# Substitutions in a minibinder against a CENP-V/GFA domain-containing protein

Target, a CENP-V/GFA domain-containing protein from Pseudomonadota: MATTFSGGCLCGRVRYTCTAEPMMAGHCHCEDCRRSSGTGHSSHLAVSADHVSMTGTTKAYVRPSASGNPVTRAFCPECGAPVFSTNPTLPGLLFLRASSLDDLEVFKPQMHVWTMRAPTWDAPSGVLPAYDKMPPGM

Starting minibinder, 91 residues: GIYIFLPKKPGERLFALKFNGKVFVAPAKKAKLVEEKSKDNKKYELIVEKKGEEYTVLIEIKDGRATVKISNDTYSETLEGPLKTEFDWHP

Computed backbone of the complex, before any changes:
Amino acid sequence: MATTFSGGCLCGRVRYTCTAEPMMAGHCHCEDCRRSSGTGHSSHLAVSADHVSMTGTTKAYVRPSASGNPVTRAFCPECGAPVFSTNPTLPGLLFLRASSLDDLEVFKPQMHVWTMRAPTWDAPSGVLPAYDKMPPGM
Amino acid sequence: GIYIFLPKKPGERLFALKFNGKVFVAPAKKAKLVEEKSKDNKKYELIVEKKGEEYTVLIEIKDGRATVKISNDTYSETLEGPLKTEFDWHP
């Protein structure tokens, strides 16, 4: 059964469909995610850009992360709502913001990352694995 | 060195491989640990899909070194080098 889901910004000017299952989903508590979401964390689904069709125009803000890699955060310039981010260290991925989803149950979070930066008023839940930074590789 | 990120738990599907500045990222259709002699000696087999093509990925970890073979019917590449376990990134 093929996976298809959709989402967009607050005003509807930016819309997307995705035809692939998310590869990873979770909550990021880093400072840039906090400041760009407007709360203590942001929630992301990693998908292949090859499976995303988007209409409308986003504006991008590029900022080097704590590790030095430029993270691009795309948002609707009309309403300001964040839609996705990209990181060249994982080329070809879009990190869709779970807040942009039409069907919220598509987001099935698996972890909290960068919890070393989490504020006390937005602490990671106790039921998911929590990593100070990113989970280790092999 | 070689950095490898592979799915380890149900619902995880991300495969990422970084070597000499090059990065391969693809969803895994199948991933399994096929041999574990110790925590430092393991073999994995994955099936990944990139741009409509299916690839077999064979990974051998031996005492801090990784050997990775990526292949399909018409393509084969083998990478070998020191295994790197840390890779900081942000979504």

The site on the target included a nonpolar patch around Met23, Met24, Leu90 and Leu93, with Glu21 and Gln110 nearby. The binder also met the end of the target chain at Gly137 and Met138, while its own C-terminal tail reached target Cys28, His44, Phe95 and Trp114.

All structures and binding effects here were computed, not measured. Each design was made from the incumbent, meaning the best design up to that point.

## 1. R13K/L14A/W89F/H90D

Binder Arg13 formed a salt bridge with target Glu21, and binder Leu14 lay against target Met23 and Met24. In the binder's tail, Trp89 touched target Met24, Leu90 and Met134, and His90 touched target Ser65 and Trp114.

The predicted binding outlook was strongly negative. No reliable pose emerged, so the loss could not be traced to any one substitution.

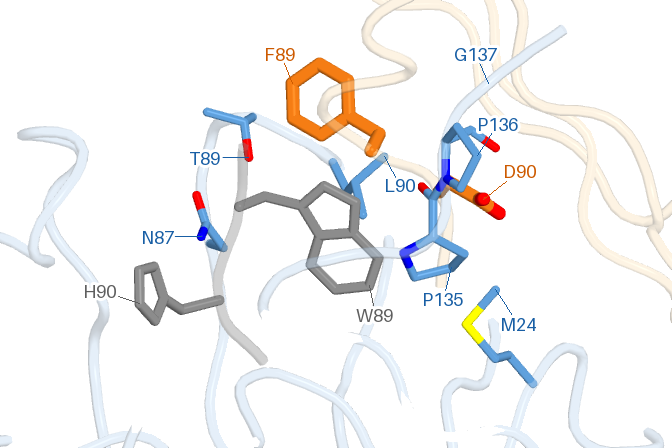
W89F/H90D overlaid on the earlier pose near target Met24, Asn87 and Leu90, with old side chains gray, new ones orange and target residues blue. The close-ups each come from a single predicted structure, whose polar contacts are dashed; some don't hold up in repeat predictions, and the text doesn't count them.

## 2. K8E/G11A/L14F/V25T

Binder Lys8 and Gly11 hydrogen-bonded to target Gly137 and Gln110, respectively. Binder Leu14 covered target Met23 and Met24, and binder Val25 met target Leu90 and Leu93.

For this variant, predicted binding deteriorated sharply, and the binder could not be placed with confidence. A polar threonine facing leucines may have contributed, but it was not tested alone.

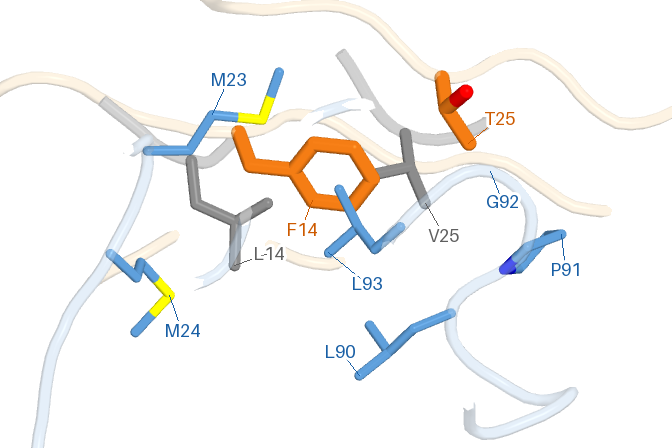
L14F/V25T beside target Met23, Met24, Leu90 and Leu93.

## 3. L14Y

Leu14, on the binder's second strand, paired its backbone with target Met23 and rested against target Met23 and Met24.

Computed affinity declined from the incumbent's. There was no dependable pose to inspect, but one inference is that an aromatic ring fits poorly here, consistent with the loss in the design containing L14F.

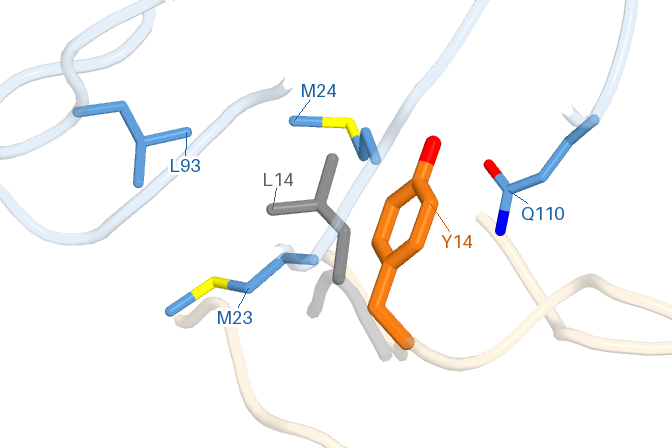
L14Y among target Met23, Met24, Leu93 and Gln110.

## 4. E12Q/P91D

Binder loop residue Glu12 only grazed the target. The binder's terminal Pro91 sat against target Cys28, His44 and Phe95, with a backbone hydrogen bond to target Ser85.

With the incumbent as the baseline, the pair lowered predicted affinity and left the pose uncertain. Aspartate puts a charge where proline offered a nonpolar ring, which is a plausible cause. The starting design remained the incumbent.

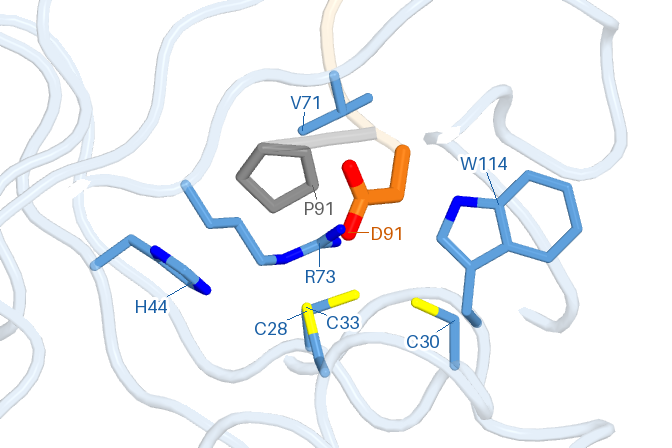
P91D overlaid on the earlier pose near target Cys28, Cys30, His44 and Arg73.

## 5. E12L/P27F

Binder Glu12 made only marginal contact with target Met23, Gln110 and Met111. Pro27, on the binder's third strand, touched target Met23.

The predicted outlook was positive, and E12L/P27F became the incumbent. Binder Leu12 now packed against target Met24 and Gln110, while binder Phe27 spanned target Glu21 and Met23. Better nonpolar coverage of the methionines probably helped, although the substitutions were not separated and binder Asp88 also gained contacts.

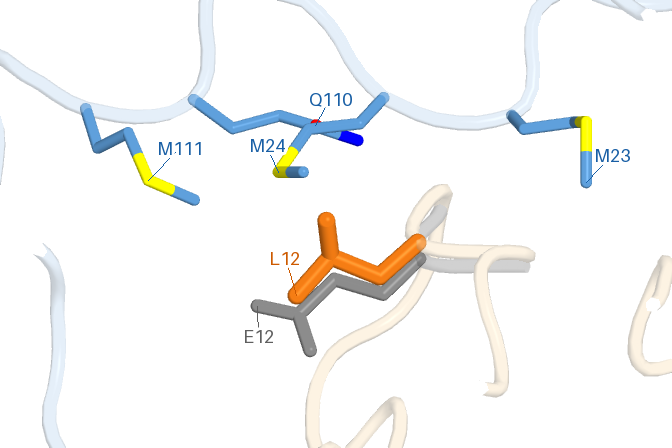
E12L beside target Met23, Met24, Gln110 and Met111.

## 6. R13F/H90V

Binder Arg13 was salt-bridged to target Glu21. Binder His90 touched target Cys30, Ser65 and Trp114 and hydrogen-bonded to target Ser67.

For this variant, modelled binding stayed about the same. Binder Phe13 packed against target Glu21, and binder Val90 against target Trp114 and Met134. Backbone hydrogen bonds to target Met23 and Asn87 survived, which may explain the tolerance. Neither substitution was kept.

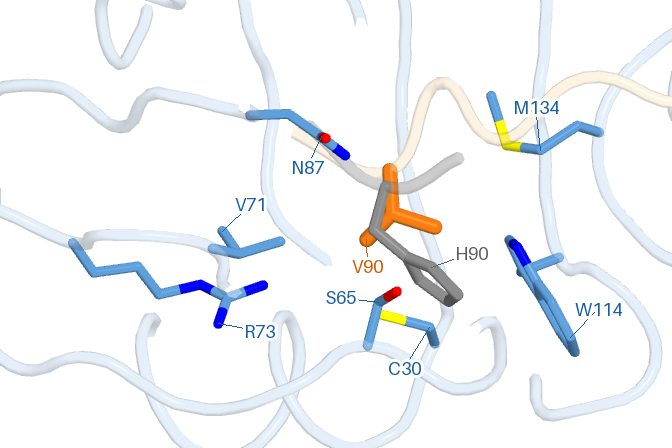
H90V near target Ser65, Asn87, Trp114 and Met134.

## 7. F87R

Phe87, in the binder's tail, leaned on target Thr89.

Predicted affinity showed no real departure from the incumbent, which stayed in place. Binder Arg87 formed a salt bridge with target Asp132, hydrogen-bonded to the target's Met134 backbone and touched its Lys133 and Pro136. Meanwhile, binder Thr85 lost its backbone bond to target Gly137, and binder Asp88 lost packing. The gains and losses may have cancelled.

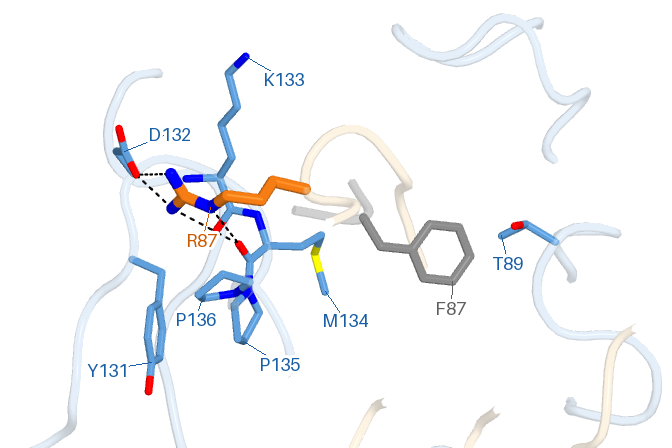
F87R near target Thr89, Asp132, Lys133 and Met134.

## 8. L12Y/T85A

Binder Leu12 contacted target Met24 and Gln110, and binder Thr85 shared a backbone hydrogen bond with target Gly137.

Relative to the incumbent, these substitutions reduced expected affinity. Binder Tyr12 kept the same partners, but binder Ala85 hardly reached the target, and binder Asp88 lost contact with target Trp114, Lys133 and Met134. A loosened tail is one possible explanation.

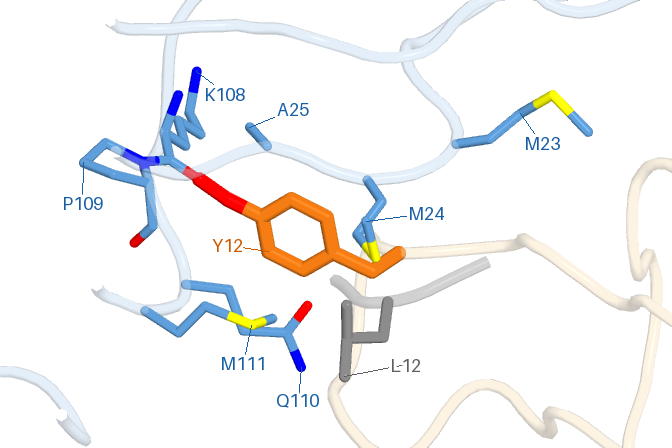
L12Y beside target Met24, Gln110 and Met111.

## 9. K8G/F27I

Binder Lys8 by now only brushed target Met138, while binder Phe27 covered target Glu21 and Met23.

The computed outlook was neutral, and the pair was not adopted. Binder Gly8 had no lasting contact, and binder Ile27 met target Met23 and Ser48. Another sizeable hydrophobic residue could apparently stand in for the ring.

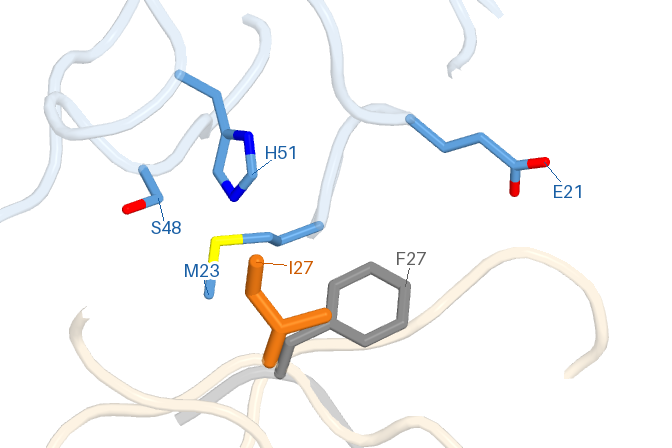
F27I near target Glu21, Met23 and Ser48.

## 10. I4L/L12M/V23S/F87R

Binder Ile4 packed against target Met138 and paired with its backbone. Binder Leu12 touched target Met24 and Gln110, binder Val23 touched target Pro91, and binder Phe87 touched target Thr89.

For this variant, predicted binding improved, and all four substitutions were carried forward. Binder Leu4 and Ser23 kept their packing partners, binder Met12 reached target Met111, and binder Arg87 again engaged target Asp132 and Met134. Binder Leu4 lacked the old backbone bond, but binder Leu6 gained one with target Gly137. Since F87R alone had been neutral, the gain presumably needed at least one of the others.

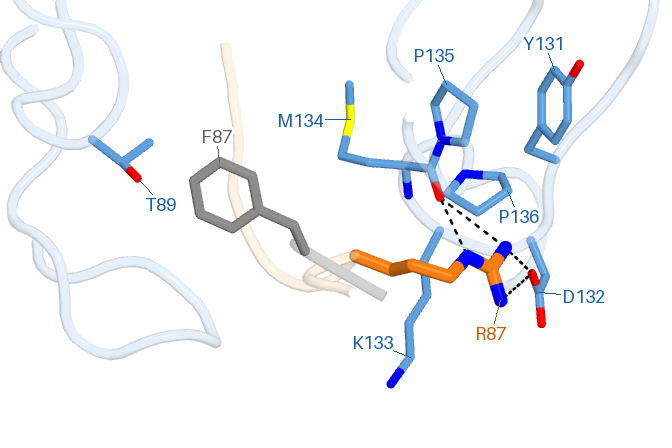
F87R alongside target Asp132, Lys133, Met134 and Pro136.

## 11. K9L

Lys9, in the loop after the binder's first strand, made only glancing contact with target Tyr131.

Modelled affinity improved over the incumbent's, and K9L was kept. Binder Leu9 settled against target Gln110 and Met111. As a lone substitution it can take the credit, probably because a nonpolar side chain covered surface that the flexible, charged lysine had left open.

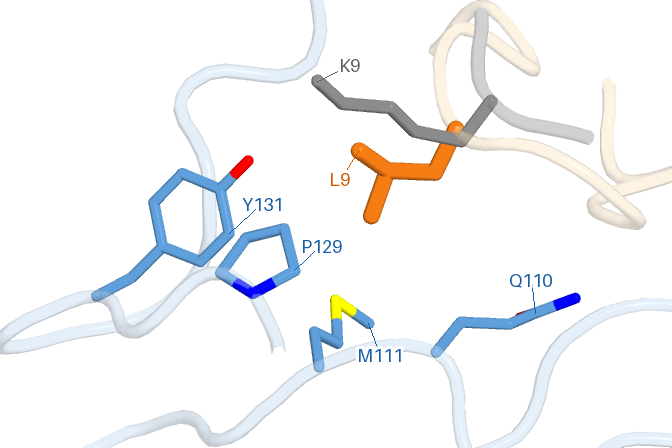
K9L near target Gln110, Met111 and Tyr131.

## 12. L4W/I61N/R87V/P91N

Binder Leu4 and Ile61 both contacted target Met138. Binder Arg87 paired with target Asp132, and binder Pro91 rested on target Cys28, His44 and Phe95.

Against the new baseline, this set greatly lowered predicted affinity. Binder Trp4 still met target Met138, but binder Asn61 scarcely did. Binder Val87 shifted to target Leu90, and binder Asn91 lost proline's partners. Several anchors seem to have weakened together.

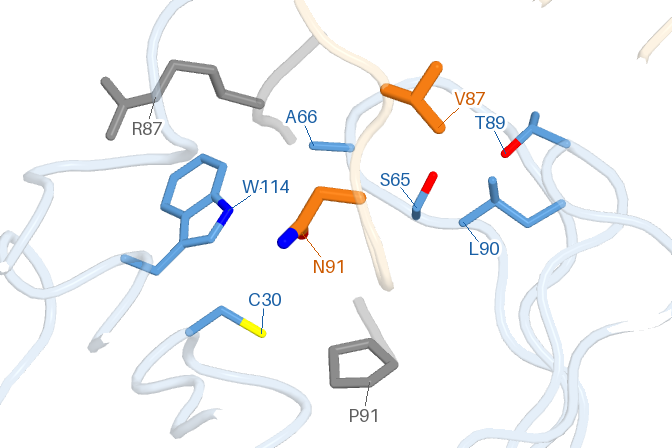
P91N/R87V near target Cys30, Ser65 and Leu90, with the old binder overlaid on the new pose.

## 13. L6Y/V25P/E86Y/D88N

Binder Leu6 held target Gly137 and Met138, and binder Val25 touched target Leu90, Pro91 and Leu93. Binder Glu86 was peripheral, while binder Asp88 met target Ala66 and Ser67 and salt-bridged to target Lys133.

The predicted outlook was strongly negative. Binder Tyr6 and Pro25 largely lost contact, whereas binder Tyr86 and Asn88 found new partners, including target Met138. Proline lacks a backbone NH and may have disturbed the strand, but the rearranged tail prevents assigning a single cause.

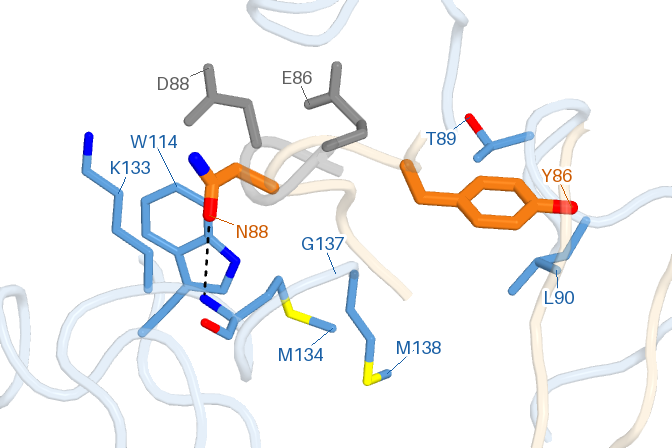
D88N/E86Y among target Thr89, Leu90, Trp114, Lys133 and Met138.

## 14. F5M/G11P

Phe5, on the binder's first strand, bridged target Met24, Pro135 and Gly137. Binder Gly11 hydrogen-bonded through its backbone to target Gln110.

For this variant, computed binding deteriorated. Binder Met5 retained only target Gly137. Binder Pro11 kept the hydrogen bond, but neighboring binder Lys8 and Leu9 lost contacts. Losing the broad ring, stiffening the loop, or both could have been responsible.

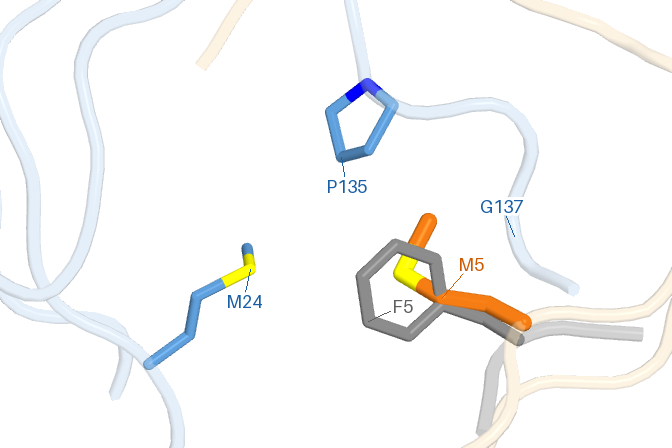
F5M beside target Met24, Pro135 and Gly137.

## 15. L6I/R13Q/A16S/P91E

Binder Leu6 engaged target Gly137 and Met138, binder Arg13 engaged target Glu21 and Met23, and binder Ala16 skimmed target Leu90. Binder Pro91 lay against target Cys28, His44 and Phe95.

Expected affinity fell far below the incumbent's, with no trustworthy pose to explain why. As in design 4, an acidic replacement for the terminal proline accompanied a loss.

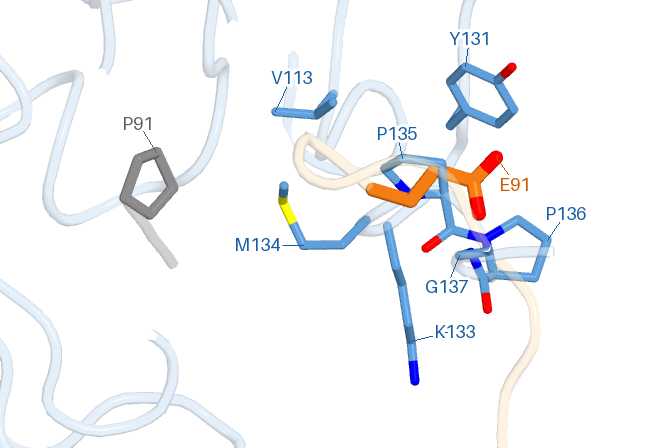
P91E overlaid on the earlier pose near target Tyr131, Lys133 and Met134.

## 16. L4V/F27P/K51Y/P91A

Binder Leu4 touched target Met138, binder Phe27 covered target Glu21 and Met23, and binder Lys51 just reached target Asp50. Binder Pro91 contacted target Cys28, His44 and Phe95.

Compared with the incumbent, the set sharply lowered predicted affinity. Binder Val4 hardly met the target, binder Pro27 lost target Glu21, and binder Ala91 lost target Cys28. Binder Tyr51 made no stable contact, and the salt bridge to target Asp132 disappeared. Shrinking several packing residues at once probably cost too much buried surface.

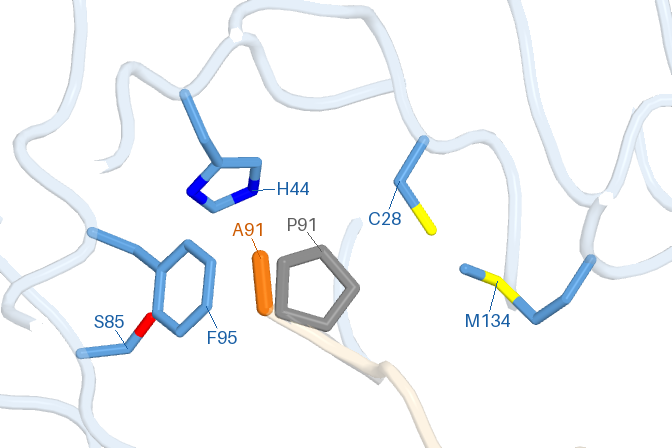
P91A near target Cys28, His44, Ser85 and Phe95.

## 17. L9M/V25L

Binder Leu9 lay against target Gln110 and Met111, and binder Val25 against target Leu90, Pro91 and Leu93.

The modelled outlook was negative, so the incumbent stood. Binder Met9 added target Tyr131, but binder Leu25 shifted to target Gly92 and Leu93, and binder Phe5 lost target Met24 and Pro135. The larger leucine may have displaced nearby packing, though this pair did not isolate it.

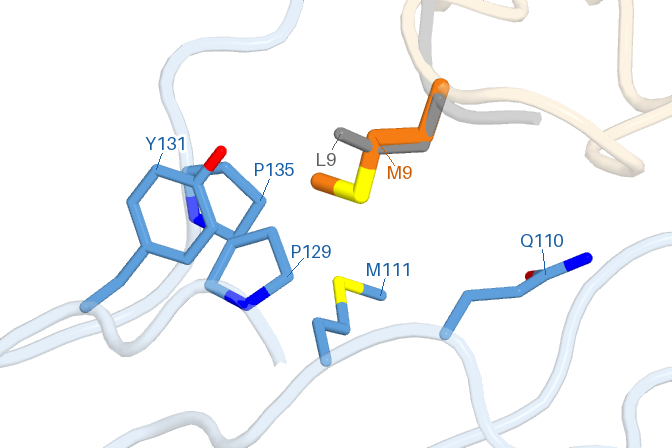
L9M near target Gln110, Met111 and Tyr131.

## The overall best and what the target wants

Design 11 was the best, with predicted binding far better than the start. In total it carried I4L/K9L/E12M/V23S/P27F/F87R.

Final sequence: GIYLFLPKLPGMRLFALKFNGKSFVAFAKKAKLVEEKSKDNKKYELIVEKKGEEYTVLIEIKDGRATVKISNDTYSETLEGPLKTERDWHP

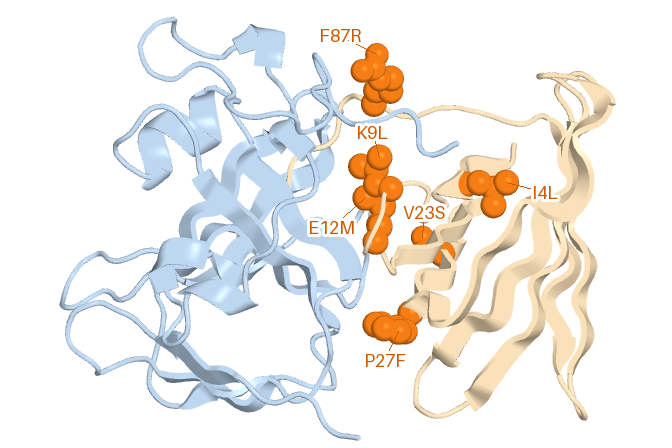
The final complex, with the target pale blue, the binder pale orange and side chains that differ from the start as orange spheres.

The predictions favored nonpolar coverage of target Met23, Met24 and Met111. On the binder, that meant leucine at 9 and 14, leucine or methionine at 12, and phenylalanine or isoleucine at 27. Only K9L was shown to help by itself. They also favored binder Val25 against the target's Leu90 and Leu93, binder Phe5 between target Met24 and Pro135, and binder Leu4, Leu6, Tyr44 and Ile61 around target Met138.

In the binder's tail, the favored arrangement kept Trp89 against target Leu90 and Met134, and the terminal Pro91 against target Cys28, His44 and Phe95. Binder Arg87 and Asp88 complemented target Asp132 and Lys133, although adding the arginine alone brought no predicted gain. Binder positions 13 and 90 tolerated hydrophobic replacements that preserved their backbone hydrogen bonds.

The predictions argued against aromatics at binder position 14, replacing binder Val25 or Pro91, and trimming the packing at binder positions 4 and 5. Apart from L14Y, those warnings came from combined substitutions, so they are less certain for any single position.